The surface this nanobody covers is a patch of strands and adjoining loops on a cupin domain protein, where charged side chains lie among polar and hydrophobic ones. All structures and binding effects here are computed predictions, not measurements.

The target's sequence is MIRKKSELQVEVKENLNGGIGKVKLENIIQNEELKGKGRLFKRVALPVGSSIGVHDHTTDFEVYYILKGKGKVFDNGEFVEVNEGDVVYTADGEKHSIENIGEEDLEFVALVLYM

The starting nanobody, our first incumbent, is DVQLVESGGGLVQAGGSLRLSCAASGFTFSDYEMYWGRQAPGKGREWVSGIIYDRGITAYASSVKGRFTISRDNAKNTLYLQMNNLKPEDTALYYCARRDFDEAGNQKDYWGQGTQVTVSS

Here is the predicted structure of the unmutated complex.
């Protein structure tokens, strides 16, 4: 089965995990299509100044793959700048957040799989 | 209504063991990810251990790995935490929680009032 880009489901959430502003989420696949192996697989866009709040990854792990823009990531006690091509990996009870600190949308792929 | 009631806390000497229980009601227990957390006086909440499925995938904070064992009995709607080789730094209010997620990955937790564990040196 093939979905064209115009058919992908998109939603906008405010204050995701206690963050600031809006988050645009585009389903690369539907959550149920992960067949119980993971929680989500999405393309995410954060407008300038928006963020996803601090949360942990415990019985799952999360990967962000940065496509565009500049972000500031909380990585289990440290803040680190991320740019196009960078990867954020959070697991084993670690915590993270991400904020758009650039001048354009911060875009990344998010993948959450169960352990 | 979701109800989570913890029990089994108490005072124990360092090196000792306790088994915590959490009785769950008001939802289909087997459908949900469950976890134990703890909060020491004057400190933030710390995730301790979680379990996703019946006999399921389990995970542990590094501070308790190898000493604590999470389990669940879906027939009894009960979550357990076996705590062995207890240390004074394990002293905390221990609470059980049901972890929910929305479609966007927004976390929402429901938790009980907790049970006190005090480990004396």
């Amino acid at each position: 089965m093939i979905r064209k880009k115009s058919e992908l489901q998109v939603e906008v959430k405010e204050n995701l995990n206690g963050g600031i502003g809006k988050v645009k989420l585009e389903n690369i696949i539907q959550n149920e299509e992960l067949k119980g192996k993971g929680r989500l697989f999405k393309r995410v866009a954060l407008p300038v100044g928006s963020s996803i709040g601090v949360h942990d990854h415990t019985t799952d792990f999360e990967v962000y793959y940065i496509l565009k823009g500049k972000g500031k990531v909380f990585d289990n006690g440290e803040f680190v700048e991320v740019n196009e091509g960078d990867v954020v990996y959070t697991a084993d009870g670690e915590k993270h957040s991400i904020e758009n600190i650039g001048e354009e949308d911060l875009e990344f792929v998010a993948l959450v799989l169960y352990m | 209504d979701v109800q989570l009631v913890e029990s089994g806390g108490g005072l124990v000497q360092a090196g000792g063991s306790l088994r915590l229980s959490c009785a769950a009601s008001g939802f289909t227990f087997s459908d949900y990810e469950m976890y134990w957390g703890r909060q020491a006086p004057g400190k933030g909440r710390e995730w301790v251990s979680g379990i996703i499925y019946d006999r399921g995938i389990t995970a542990y904070a590094s501070s308790v790995k190898g000493r604590f064992t999470i389990s669940r009995d879906n027939a009894k709607n009960t979550l357990y935490l076996q705590m062995n080789n207890l240390k004074p730094e394990d002293t905390a209010l221990y609470y059980c929680a049901r972890r929910d997620f929305d479609e966007a990955g927004n976390q929402k937790d429901y938790w009980g009032q907790g049970t006190q564990v005090t480990v004396s040196s």

Numbering runs sequentially along each chain and follows no antibody scheme. Residues belong to the binder unless marked as the target's.

Round 1 pairs I57W in CDR2 with R99S in CDR3. I57 rests against target M115, while R99 forms a salt bridge with target D56 and a hydrogen bond to target T58. The pair is predicted to weaken binding greatly, and the variant cannot be placed reliably. Serine cannot keep the salt bridge and tryptophan may be too bulky, so either could be responsible.

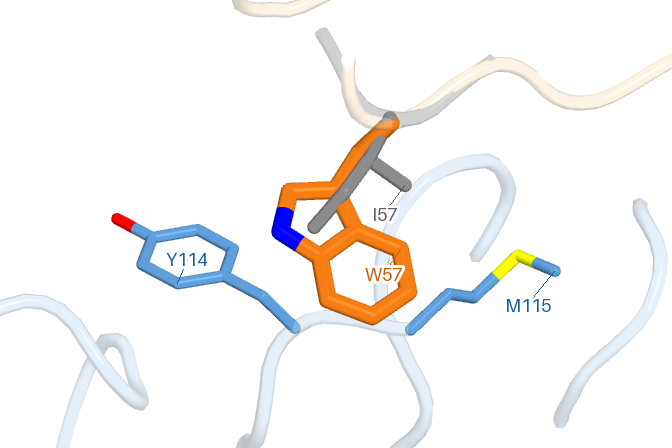
I57W laid onto the earlier pose, with the old side chain gray, the new one orange, and target Y114 and M115 blue. Here and below, any dashes link polar atoms that lie close in one sampled model; the description keeps to bonds found in a majority of the models.

Round 2 tries A59Q and R99H. The CDR2 alanine lies against target T59 and M115, near the arginine's partners. Predicted binding falls steeply, again without a trustworthy pose. Histidine is shorter than arginine and mostly neutral, so it probably serves target D56 poorly, though glutamine could also crowd the alanine's niche.

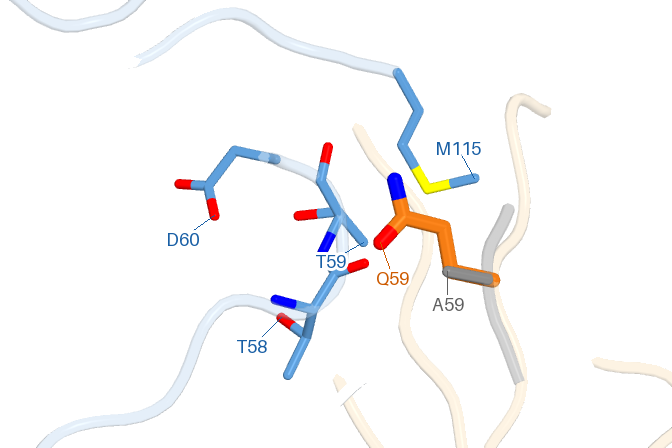
A59Q laid onto the earlier pose, beside target T58, T59, D60 and M115.

In round 3, R99D comes with F101T, replacing both the partner of target D56 and a CDR3 ring that leans on target R39. Binding is expected to be far weaker, and no dependable pose emerges. An aspartate facing target D56 would plausibly turn attraction into repulsion, while threonine offers less surface than the ring.

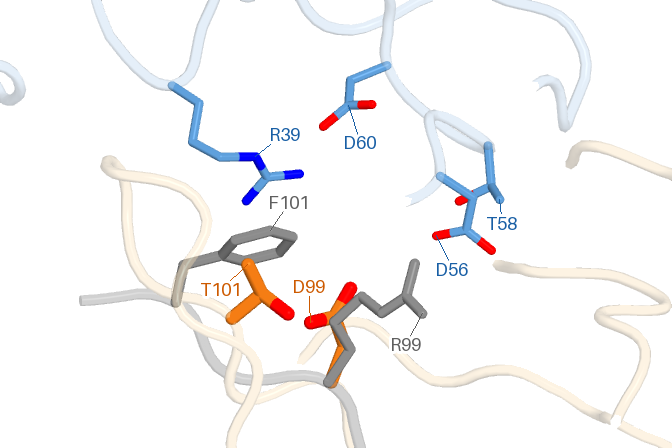
R99D and F101T laid onto the earlier pose, with target R39, D56, T58 and D60.

Round 4 makes D54I and N106D. In CDR2, D54 has no lasting contact; in CDR3, N106 touches target L16 and hydrogen-bonds to the backbone of target N17. These replacements are predicted to strengthen binding, and the variant becomes the incumbent. I54 settles against target G36 and Y114, and D106 keeps the asparagine's contacts while adding packing and a salt bridge with target K13. R55 also gains a hydrogen bond to the backbone of target M115. Both the hydrophobic contact and the charge pair may contribute.

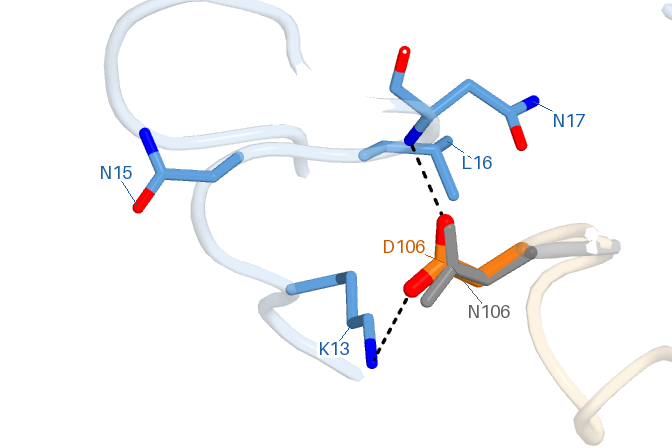
N106D with target K13, N15, L16 and N17.

Round 5 combines R55W and D102E. R55 hydrogen-bonds to the target backbone at G36 and M115, and D102 pairs with target K13. Modelled binding weakens, so the incumbent stays. E102 keeps the salt bridge, but W55 trades the hydrogen bonds for contact with target G36 and Y114, both of which I54 loses. The tryptophan seems to compete with its neighbour for one patch.

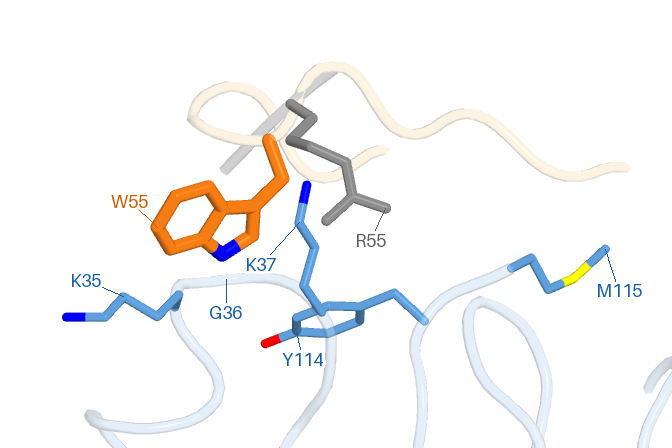
R55W among target K35, G36, K37, Y114 and M115.

Round 6 repeats D102E, this time with F101H; the outgoing aspartate bridges to target K13 and the phenylalanine lies on target R39. The prediction is stronger binding, and both replacements are carried forward. H101 stays against target R39 and adds a hydrogen bond to it, E102 retains the bridge, and E33 picks up contact with target T59. A ring that can accept a hydrogen bond may suit arginine better, although its effect is not isolated.

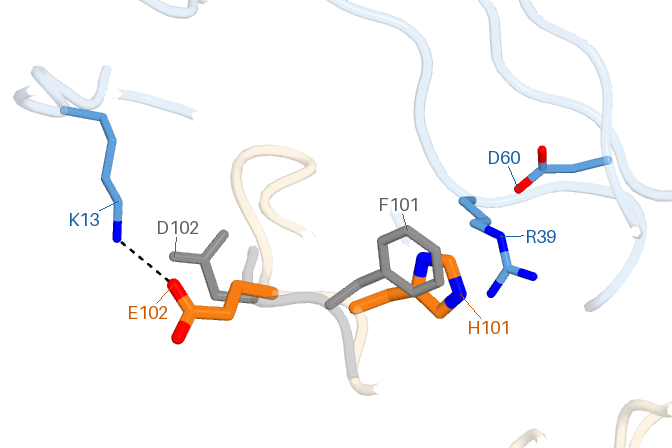
F101H and D102E with target K13, R39 and D60.

Round 7 shortens two side chains through E33D and I52A. E33, in CDR1, bridges to target R39 and both touches and hydrogen-bonds to target T59; I52, in CDR2, contacts target T59 and Y114. Together they are predicted to strengthen binding, giving a new incumbent. D33 keeps only the salt bridge, and A52 merely grazes target T59. The contacts, having only diminished, do not explain the gain.

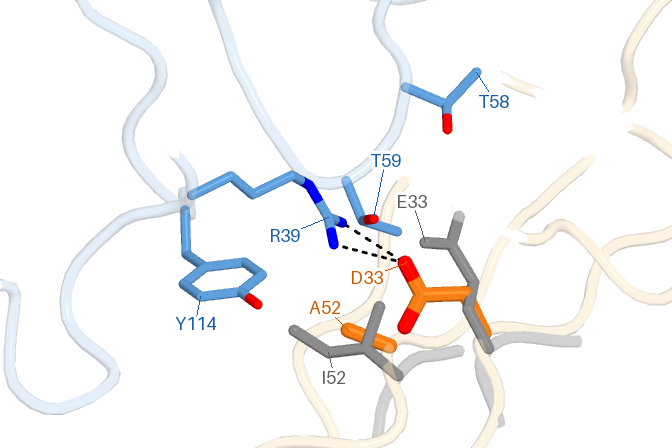
E33D and I52A with target R39, T58, T59 and Y114.

Round 8 introduces Y53M and Q107H. Y53 just brushes target Y114. Q107, in CDR3, lies against target H55, hydrogen-bonds to the backbone of target D56, and uses its own backbone to bond with target N17. Computed binding drops sharply, leaving the pose uncertain. The glutamine has more to lose, which makes its replacement the likelier cause.

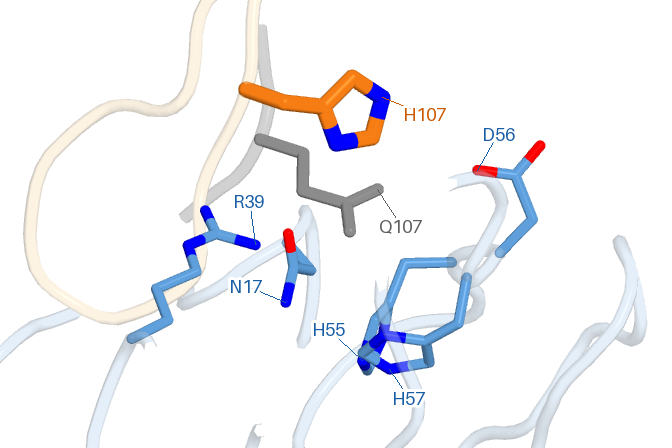
Q107H with target N17, R39, H55, D56 and H57.

Round 9 puts two leucines into CDR3, E103L and G105L. E103 bridges to target K42 and hydrogen-bonds to target N31 through both side chain and backbone, while the backbone of G105 bonds to target N17. This is predicted to weaken binding severely. L103 finds no stable partner, and L105 touches target L16, L25 and K42 but lacks the glycine's hydrogen bond. E102 and D106 lose their bridges to target K13, and A104 leaves target L25, suggesting that the loop as a whole is unseated.

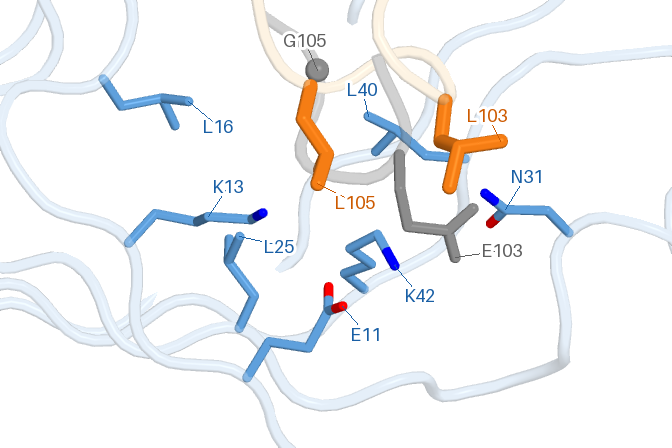
G105L and E103L with target E11, K13, L16, L25, N31, L40 and K42.

In round 10 the replacements are I54F and D106A. I54 sits on target G36 and Y114, and D106 pairs with target K13 while touching target L16. The variant is expected to bind more weakly. F54 keeps the isoleucine's partners, but A106 only skims target L16 and N17. The E102 salt bridge also goes, as do hydrogen bonds from R55 to target G36 and from E103 to target N31, and E103 comes close to the like charge of target E11. Losing the acidic grip on target K13 is a reasonable explanation.

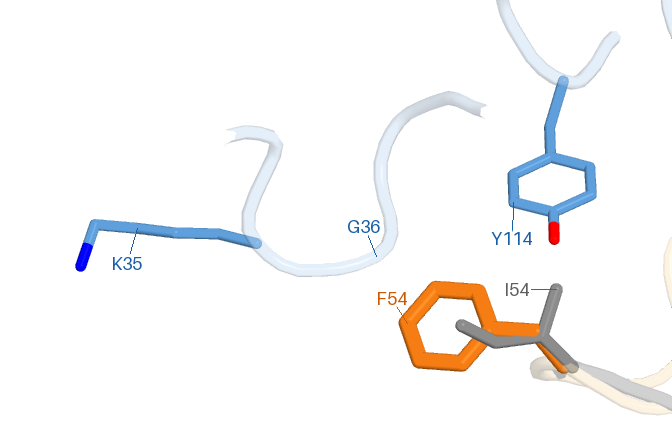
I54F with target K35, G36 and Y114.

Round 11 tests D33R and G105Q, at the salt bridge to target R39 and the backbone bond to target N17. Predicted binding is much weaker, and the pose shifts. R33 lies against target T59 and Y114, and Q105 against target L16, with neither original interaction kept. Framework W47 gains a hydrogen bond to the backbone of target T58, but I54 loses its contacts and R55 its bond to target G36. Charge reversal beside target R39 and bulk at the glycine could each move the binder.

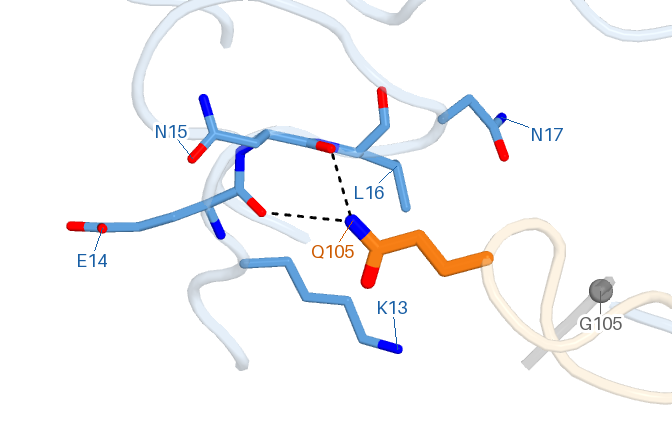
G105Q, with the old binder laid onto the new pose, beside target K13, E14, N15, L16 and N17.

Round 12 joins I57Y with R99H. In this incumbent, I57 contacts target Y114 and M115, and R99 still bridges to target D56. A large loss of binding is predicted, with no reliable placement. A broken salt bridge would fit the earlier R99 variants, but the larger tyrosine may share the blame.

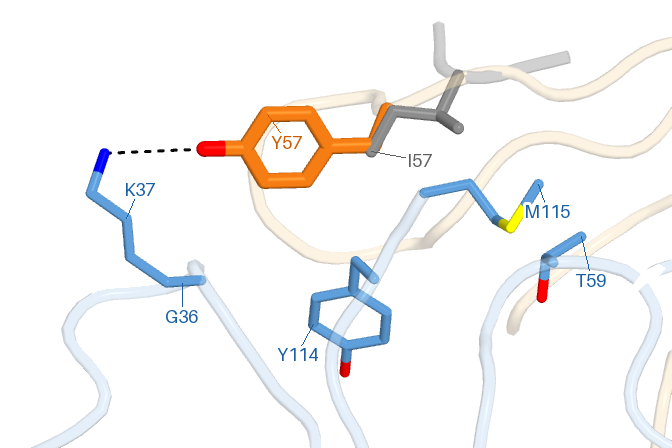
I57Y with target G36, K37, T59, Y114 and M115.

Round 13 brings R55G and E103N. R55 bonds to the backbone of target G36 but sits near the positive target K37; E103 engages target N31 and K42. The pair is predicted to weaken binding. G55 makes no persistent contact, I57 loses target M115, and N103 hydrogen-bonds to both of the glutamate's partners without a salt bridge. Any relief of repulsion apparently fails to cover these losses.

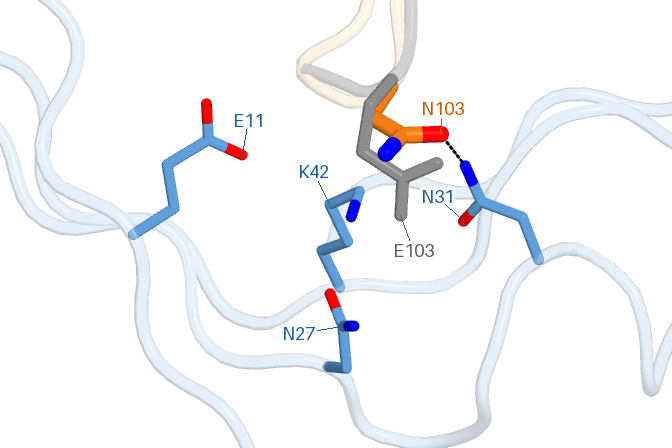
E103N with target E11, N27, N31 and K42.

Round 14 takes I57Y with D106T, changing the isoleucine on target Y114 and M115 and the aspartate on target K13 and L16. Modelled binding suffers heavily, and the pose is too uncertain to read. Threonine cannot supply the charge, and since the drop exceeds that of the D106A variant, the tyrosine may carry a cost of its own.

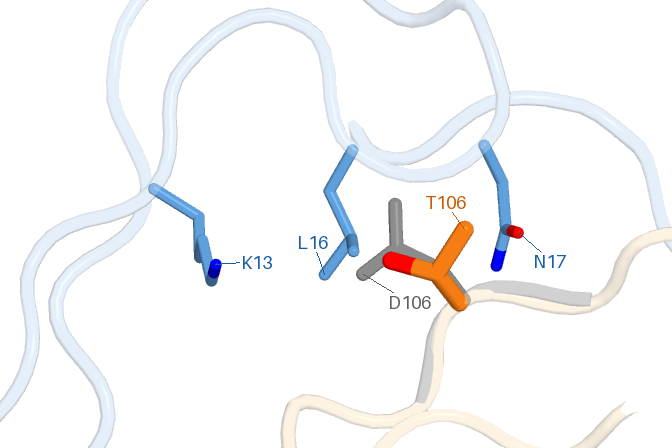
D106T with target K13, L16 and N17.

Round 15 makes A52I alongside E103N. A52 scarcely reaches target T59, while E103 holds target N31 and K42. Binding is computed to weaken. I52 regains target T59 and Y114, Y35 touches and hydrogen-bonds to target T59, and N103 hydrogen-bonds to target E11, N31 and K42. The salt bridge to target K42 is missing, as in round 13, and may matter more than the added contacts, though the isoleucine could also be unfavorable.

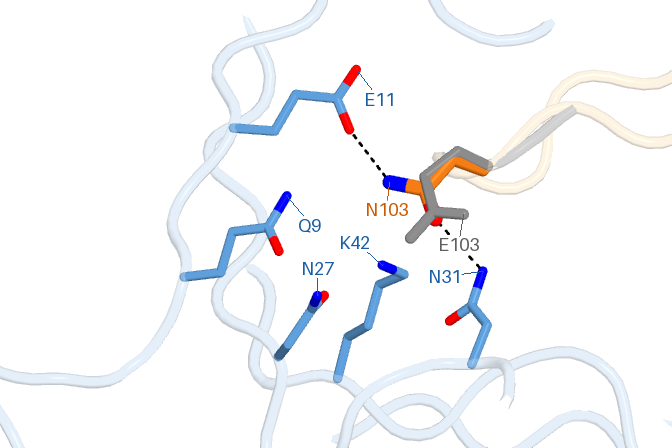
E103N with target Q9, E11, N27, N31 and K42.

Round 16 pairs E102D with A104F. E102 bridges to target K13, and A104 nestles against target K13 and L25. Predicted binding is essentially unchanged, and the incumbent stays. D102 keeps the bridge and F104 extends the alanine's contacts to target E11, but E103 loses a hydrogen bond to target N31 and approaches the negative target E11. Gains and losses may cancel.

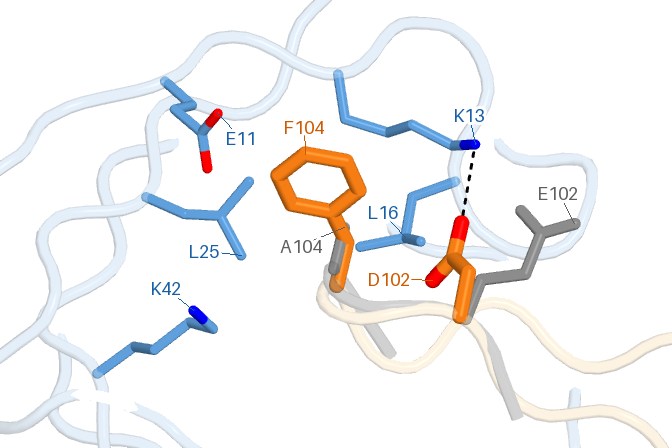
A104F and E102D with target E11, K13, L16, L25 and K42.

The best design overall is the incumbent from round 7, carrying E33D, I52A, D54I, F101H, D102E and N106D. It is predicted to bind far more strongly than the start, with moderate confidence in the modelled interface.

Its sequence is DVQLVESGGGLVQAGGSLRLSCAASGFTFSDYDMYWGRQAPGKGREWVSGIAYIRGITAYASSVKGRFTISRDNAKNTLYLQMNNLKPEDTALYYCARRDHEEAGDQKDYWGQGTQVTVSS

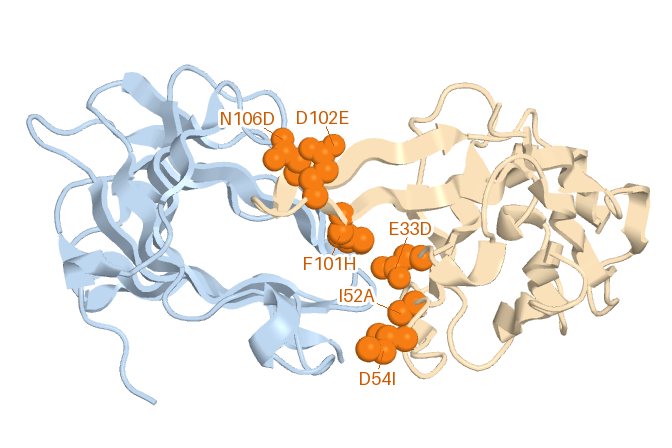
The whole final complex, with the target pale blue, the binder pale orange, and side chains that differ from the start as orange spheres.

Against this target, the predictions favor matched charges: acids at 102 and 106 for target K13, glutamate at 103 for target K42, aspartate at 33 and histidine at 101 for target R39, and arginine at 99 for target D56. Around these they favor G105 and Q107 along target N17, hydrophobic I54 and I57 over target G36, Y114 and M115, R55 reaching the target backbone, and alanines at 52 and 59. Framework W47, never varied, covers target T58, D92 and G93. Position 102 appears to accept either acid, and 104 can accommodate a ring. Because replacements always come in pairs, each preference is an inference, but the predictions argue against removing or reversing the paired charges, placing large aromatics at 55 or 57, and adding bulk at 105.